# Reshaping a minibinder against FimF

The surface this binder covers is mostly one extended strand near the N-terminus of the *Escherichia coli* protein FimF. It offers backbone hydrogen bonds along both edges, hydrophobic side chains on one face, and arginines and a tyrosine on the other.

Target sequence: LAADSTITIRGYVRDNGCSVAAESTNFTVDLMENAAKQFNNIGATTPVVPFRILLSPCGNAVSAVKVGFTGVADSHNANLLALENTVSAASGLGIQLLNEQQNQIPLNAPSSALSWTTLTPGKPNTLNFYARLMATQVPVTAGHINATATFTLEYQ

Starting binder, 69 residues: DPRNRRPQPITAEPDDPGAEILKASAIKYGDGTIRVSFLVEHDGQVLATSKILPPGQDEFEVDVLFPAQ

Co-folded model of the target and the binder:
């Protein structure tokens, strides 16, 4: 009579990605401290406001990530995130998103237009960004500054 | 993103040269766990097995019991 056979499968997974930490899955960046700034020209900007996305845990085989942002684009400058269209909304402004080097991240950009950010394997990784208001028409009218973007992650 | 399921590269070997892994896969979920899954052939029998790896674990051992015929 034949006996049962136990086969052991051994190996490893090349874990080349990260989870988004809970505090980074849905968060708010407050730009309202800059609402009193005067905008004299199209392209005028407020000071930047930093924000970050925490990736944890990260696999032992991670190397790099591309981060993109998607949302409703400003009607006058498609690189900018549009403000919500409410009766109380400010007008003539869009939101510019910037990488850690303070270079623009175009909204709704294809992968080829995004840059790789190096990740440290097996450790939490913090991705640093900035946001600011930019005039797309003058004069700018005062109002509420509300907008929503979704970030996307592509691992190398 | 609510769609936090991501295929991962996997390397696996059975401990018996008479066994063959027909399929192997690894799926990482949003909570950081990884499901490894295998379809294994041995002596004309084909069995499926899987295991959940906790976050941060990238090595595995998975046993498959092939009942006597």
């Amino acid at each position: 009579l034949a006996a049962d056979s136990t086969i052991t499968i051994r190996g490893y997974v090349r874990d080349n990605g990260c989870s988004v930490a809970a505090e980074s899955t849905n968060f708010t960046v407050d730009l309202m401290e800059n609402a009193a700034k005067q905008f004299n020209n199209i392209g005028a900007t407020t000071p930047v406001v930093p924000f970050r996305i925490l990736l944890s845990p990260c696999g032992n085989a991670v190397s790099a990530v591309k981060v993109g942002f998607t949302g409703v684009a400003d009607s006058h400058n498609a690189n900018l995130l549009a403000l919500e269209n409410t009766v109380s909304a400010a007008s003539g402004l869009g939101i510019q998103l910037l990488n850690e080097q303070q270079n623009q991240i175009p909204l709704n950009a294809p992968s080829s237009a995004l840059s790789w950010t190096t990740l440290t394997p097996g450790k939490p990784n913090t991705l640093n960004f900035y946001a600011r208001l930019m005039a797309t028409q003058v004069p700018v009218t005062a109002g509420h500054i509300n907008a929503t973007a979704t970030f996307t992650l592509e691992y190398q | 993103d609510p769609r936090n399921r991501r295929p991962q590269p996997i390397t696996a070997e059975p401990d018996d040269p008479g066994a063959e892994i027909l399929k192997a896969s690894a799926i990482k979920y949003g909570d950081g766990t990884i499901r490894v899954s295998f379809l294994v052939e041995h002596d004309g029998q084909v069995l499926a097995t899987s295991k959940i790896l906790p976050p941060g674990q990238d090595e595995f051992e998975v046993d498959v019991l092939f009942p006597a015929q």

The binder's first and fifth strands pair with the edges of that target strand, while its second and third help cover target I7, I9 and V13. All structures and changes in binding described here are computed, not measured. Each mutant is built on, and compared with, the best design so far: the incumbent.

## Q8H and E13S

Q: How do Q8H and E13S affect the thermodynamic favourability of binding?

A: It is predicted to go down slightly, so the incumbent stays. In the binder's first strand, Q8 touches target V13 and hydrogen-bonds to the backbone of target N16, while E13 pairs with the backbone of target R10. The mutant cannot be placed reliably, leaving the cause unclear.

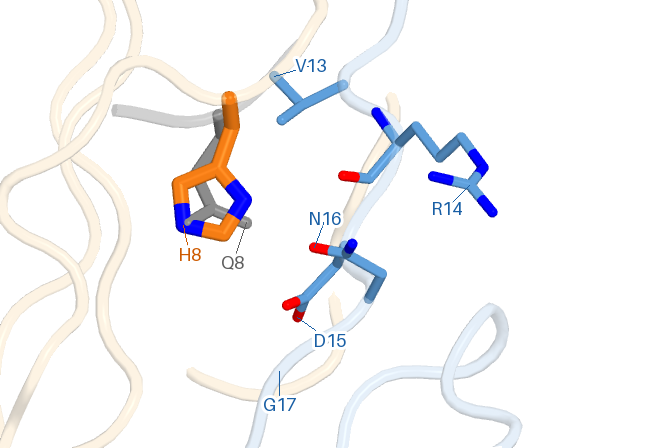
Q8H, with the old side chain in gray, the new one in orange and target V13 to G17 in blue. Each close-up shows one of several predicted models, with close polar atoms joined by dashes; the text follows the consensus of the predictions, so the two can differ.

## I21F and E61W

Q: Suppose I introduce I21F and E61W. What happens to binding?

A: Predicted binding decreases, and both are dropped. Binder I21, in the second strand, grazes target I9, while E61, in the fifth, forms a salt bridge with target R10. Two bulky rings may be hard to accommodate, though their positions are uncertain.

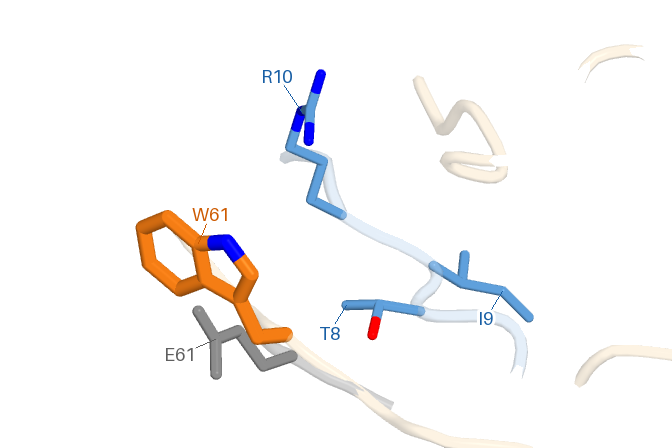
E61W beside target T8, I9 and R10.

## E13F and A68K

Q: What happens to affinity when E13F and A68K enter the binder?

A: Predicted affinity holds about steady, and neither is kept. Binder A68, in the tail, rests against target A2 and A3. Both original residues hydrogen-bond through their backbones, which may explain the tolerance, but the mutant has no dependable structure.

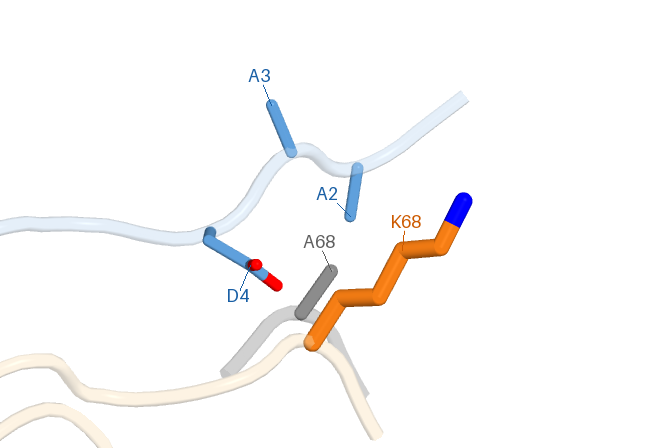
A68K beside target A2, A3 and D4.

## K23R

Q: How does K23R affect the favourability of binding?

A: It is predicted to be essentially unaffected, and the incumbent stays. Neither lysine nor arginine makes a lasting target contact from this second-strand position, and the charge is unchanged.

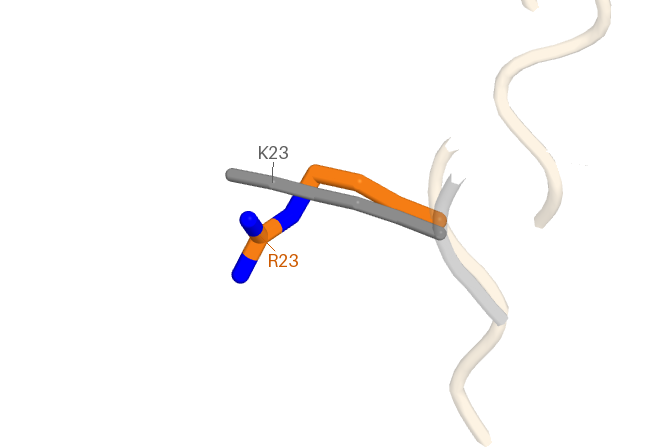
K23R, with no target residue near enough to draw.

## D15S and F66M

Q: If I introduce D15S and F66M, what happens to binding?

A: Modelled binding stays roughly put, so neither is adopted. Binder loop residue D15 pairs with the backbone of target T8. Binder F66 pairs with target S5 and leans on target I7. Methionine could preserve that greasy contact, although the mutant's placement is uncertain.

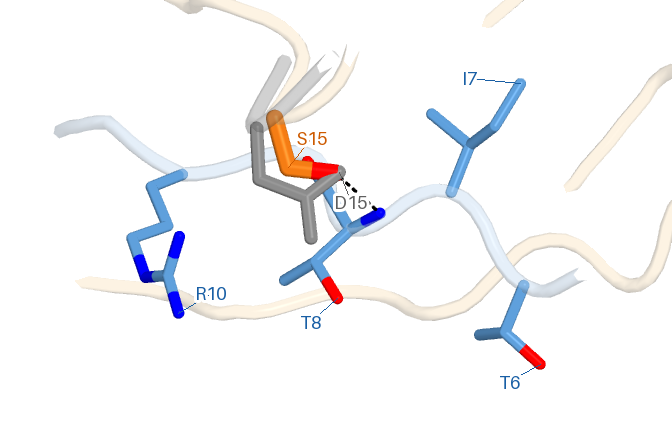
Binder D15S beside target T6, I7, T8 and R10.

## E61P

Q: What happens to affinity when E61P is introduced?

A: Predicted affinity rises sharply, and this mutant becomes the incumbent. Proline gives up the salt bridge to target R10 but still lies against that residue. Elsewhere, binder R3 gains contacts with target T25 and F151.

Binder F60 and V62 supply the neighbouring backbone hydrogen bonds to the target, so position 61 can apparently spare its amide hydrogen. Proline's ring may hold the strand in a shape suited to pairing.

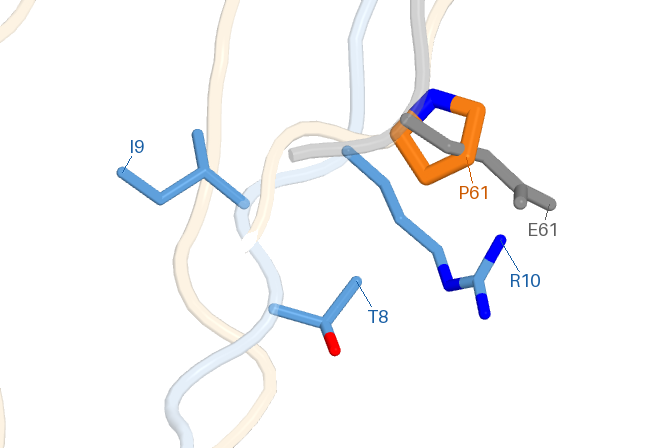
E61P beside target T8, I9 and R10.

## A12D and D15M

Q: How is the favourability of binding affected by A12D and D15M?

A: It is predicted to go down steeply, and both are discarded. Binder A12, in the first strand, brushes target I9, R10 and G11, while binder D15 hydrogen-bonds to target T8. Aspartate may put charge into a hydrophobic spot, and methionine cannot replace D15's side-chain bond. Without a reliable mutant structure, both explanations are tentative.

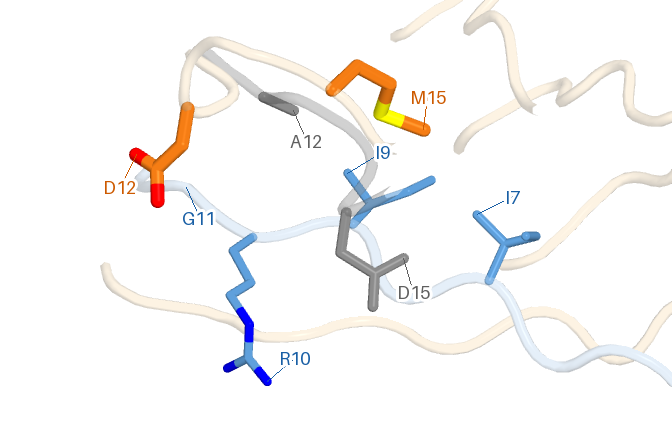
Binder A12D and D15M near target I7, I9, R10 and G11, with the old binder laid onto the new pose.

## P9E and D15Q

Q: Say I introduce P9E and D15Q. What happens to binding?

A: Computed binding decreases, so the incumbent stays. In the first strand, E9 keeps proline's backbone pairing with target R14 and adds a salt bridge to it. Binder Q15 still pairs with target T8 but loses aspartate's extra hydrogen bond, and binder R3 releases target T25 and F151. The losses may outweigh the new bridge.

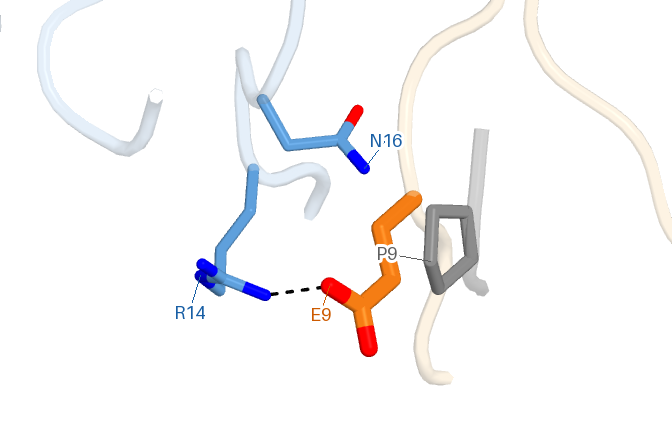
P9E beside target R14 and N16.

## P9D and D58R

Q: What happens to affinity with P9D and D58R?

A: Predicted affinity falls sharply, and the pair is rejected. Binder D9 adds a salt bridge to target R14 and contacts target N16. In a binder loop, R58 keeps its backbone pairing with target V13 and now lies against target V13 and D15. Binder R3 shifts partners, but the richer local contacts do not explain the fall.

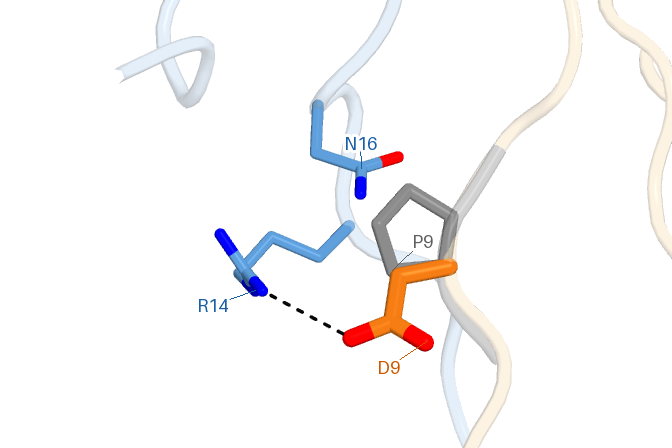
P9D beside target R14 and N16, with the old binder laid onto the new pose.

## H42F

Q: How does H42F affect the thermodynamic favourability of binding?

A: It is predicted to go down a long way, so histidine stays. From the third strand, H42 touches target I7; phenylalanine touches both I7 and target S5, while binder R3 loses target T25 and F151. The larger, nonpolar ring may fit poorly at this edge of the interface.

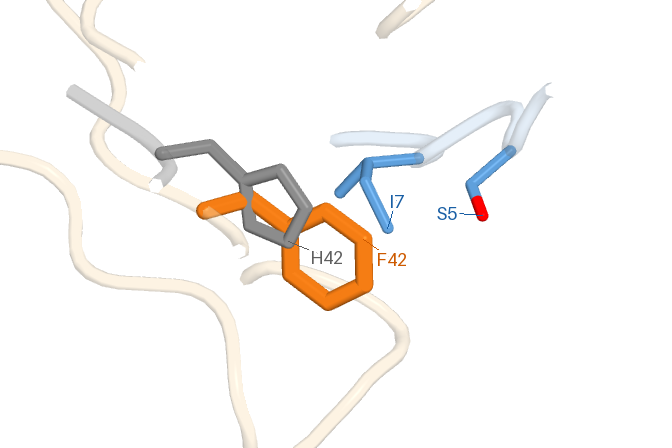
H42F beside target S5 and I7.

## P9D and T11E

Q: Suppose I introduce P9D and T11E. What happens to binding?

A: Predicted binding increases, and both join E61P in the incumbent. Binder D9 gains a salt bridge with target R14 and a backbone hydrogen bond to target N16. Binder E11, like threonine, pairs with and rests on target Y12. Binder R6 also gains a salt bridge to target D15.

Extra negative charge plausibly suits this arginine-bearing face, though neither mutation is tested alone. Binder R3 loses target T25 and F151 here too, so those contacts appear dispensable.

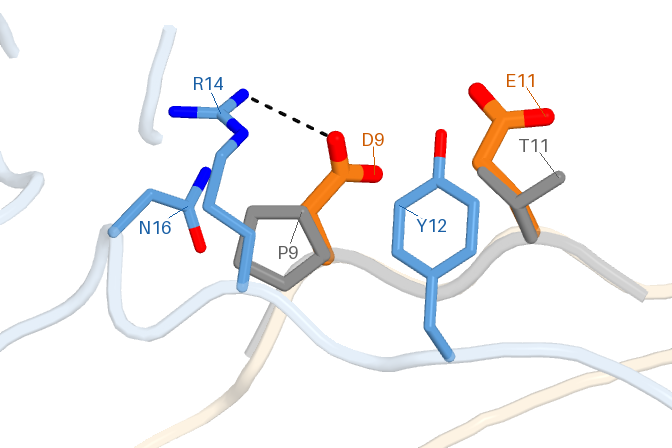
P9D and T11E beside target Y12, R14 and N16, with the old binder laid onto the new pose.

## E59N and D63S

Q: What happens to affinity when E59N and D63S enter the fifth strand?

A: Modelled affinity falls steeply, and neither is kept. Binder N59 sits more closely against target Y12 than glutamate does. Binder S63 keeps a hydrogen bond to target T8 but loses contact with target T6. Removing two acids may weaken attraction to the target's arginines, although neither forms a salt bridge with them.

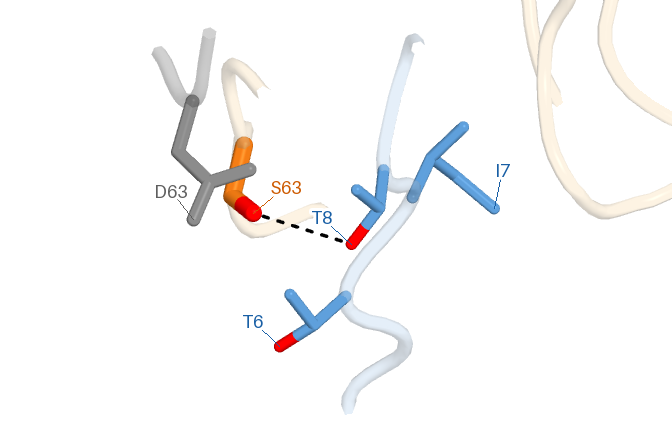
D63S beside target T6, I7 and T8.

## I21M and F60V

Q: How do I21M and F60V affect the favourability of binding?

A: It is predicted to be about the same, so the incumbent stays. Binder M21 touches target I9, as isoleucine does. The smaller V60 loses target I9 and R10 but keeps its backbone bond to target G11. Binder V40 and V64 now reach target I9, perhaps compensating.

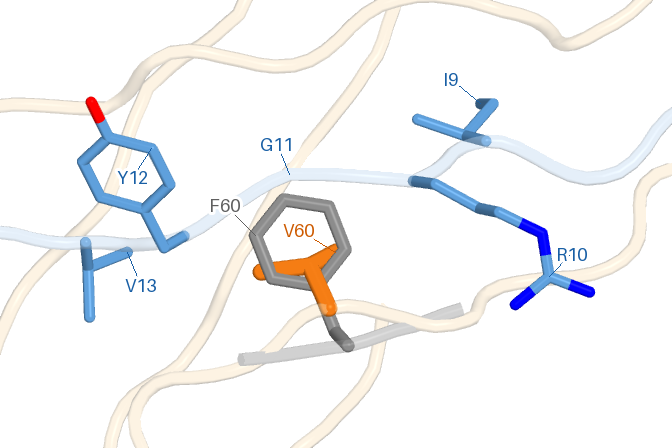
F60V beside target I9 to V13.

## R6Q and D58R

Q: If I introduce R6Q and D58R, what happens to binding?

A: Predicted binding decreases greatly, and both are dropped. Glutamine removes the first-strand salt bridge from binder R6 to target D15, though it hydrogen-bonds to the backbone of target C18. Binder R58 touches target D15 without forming a bridge. Both mutants carrying D58R so far fare badly, which casts suspicion on it without isolating it.

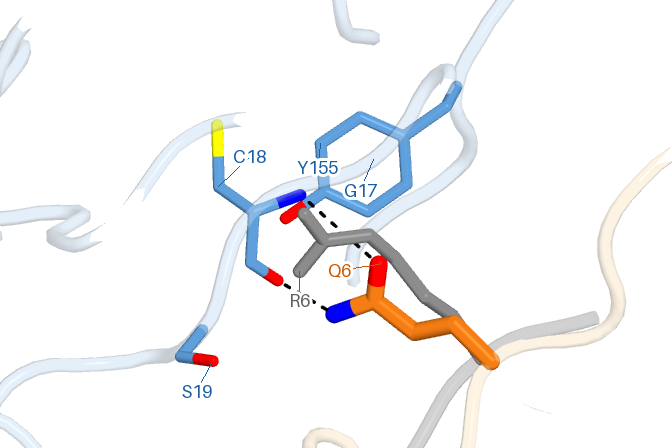
R6Q beside target G17, C18, S19 and Y155, with the old binder laid onto the new pose.

## R5V and K28H

Q: What happens to affinity with R5V and K28H?

A: Computed affinity falls sharply, so the incumbent stays. Binder loop position 5 trades a backbone hydrogen bond to target S19 for contact with target V13. In the second strand, H28 offers target D15 a hydrogen bond in place of lysine's salt bridge, and binder R6 loses its bridge too. Depriving that aspartate of both positive partners is a plausible cost.

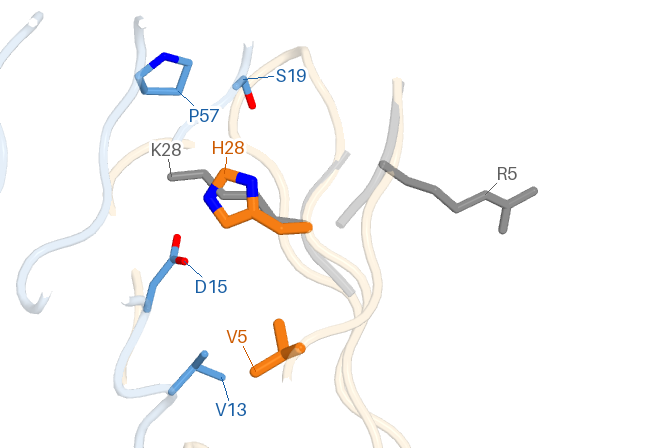
K28H and R5V with target V13, D15, S19 and P57, the old binder laid onto the new pose.

## Q8G and K23R

Q: How is the favourability of binding affected by Q8G and K23R?

A: It is predicted to go up slightly, and both enter the incumbent. Glycine gives up glutamine's packing against target V13, R14 and D15 and its hydrogen bond to the last. However, binder P7 gains backbone pairing with target G17, and binder D9 engages target N16 further.

Glycine may let its neighbours settle closer. Binder R23 still makes no lasting contact and is neutral alone in the starting design, which tentatively points to Q8G.

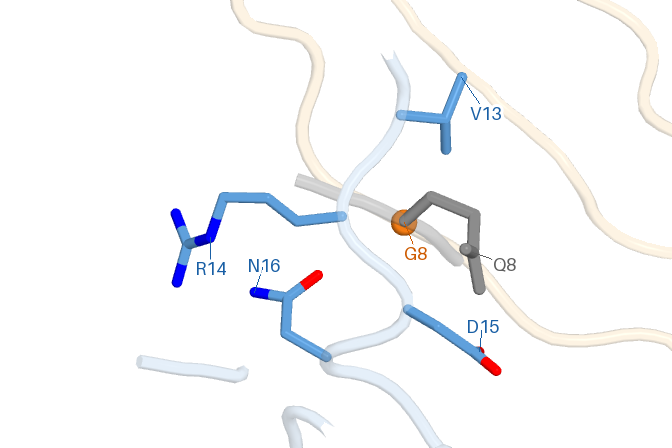
Q8G beside target V13, R14, D15 and N16.

## E13Q and V62I

Q: Say I introduce E13Q and V62I. What happens to binding?

A: Predicted binding stays about level, and neither is adopted. Binder positions 13 and 62 keep their backbone bonds to target R10 and I9, respectively. Isoleucine adds side-chain contact with target I9, with no evident net benefit.

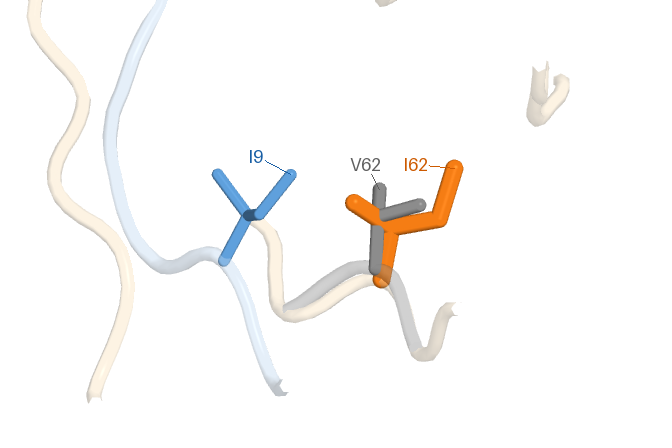
V62I beside target I9.

## R5T and H42N

Q: What happens to affinity when R5T and H42N are introduced?

A: Modelled affinity holds roughly steady, and the incumbent stays. Binder T5 retains the backbone bond to target S19, and N42 still touches target I7. Set against H42F, this suggests that position 42 suits a modest, polar side chain.

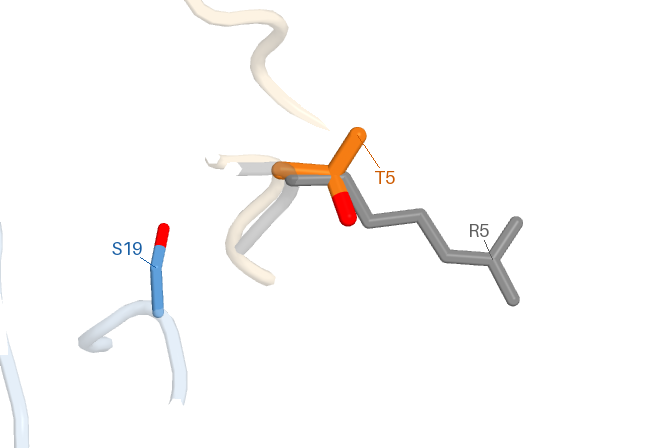
R5T beside target S19.

## The resulting design

The best design carries Q8G, P9D, T11E, K23R and E61P. It is predicted to bind far better than the start, with a confidently modelled interface.

Final binder: DPRNRRPGDIEAEPDDPGAEILRASAIKYGDGTIRVSFLVEHDGQVLATSKILPPGQDEFPVDVLFPAQ

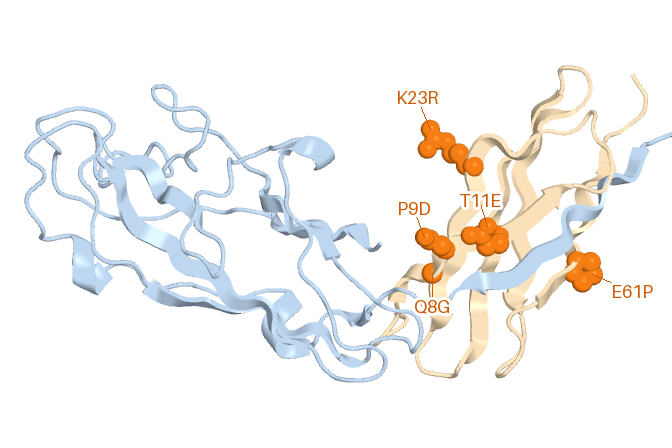
The whole final complex, with the target in pale blue, the binder in pale orange and side chains that differ from the start as orange spheres.

## What FimF wants from a binder

The predictions favour backbone pairing along both edges of the target strand, through binder positions 7, 9, 11, 13 and 15 on one side and 58, 60, 62, 64 and 66 on the other. Proline at binder position 61 gives the clearest predicted gain, even at the price of a salt bridge, and glycine at 8 may help a little.

Over target I7, I9 and V13, they favour hydrophobic cover, supplied by binder A19, I21, A26, I34, F38, F60 and F66. Other hydrophobic side chains appear tolerated at 21, 60 and 66. Around this core they favour matched charges: acids at binder 9 and 11, near target R14 and Y12, and positive side chains at binder 6 and 28 for target D15.

The predictions argue against phenylalanine at binder 42, where histidine or asparagine serves. Less certainly, because the mutations come in pairs, they disfavour aspartate at 12, arginine at 58, large aromatics at 21 and 61, and losing the acids at 59 and 63. Extra contacts alone are a poor guide, since several mutants gain them and are still predicted to bind worse.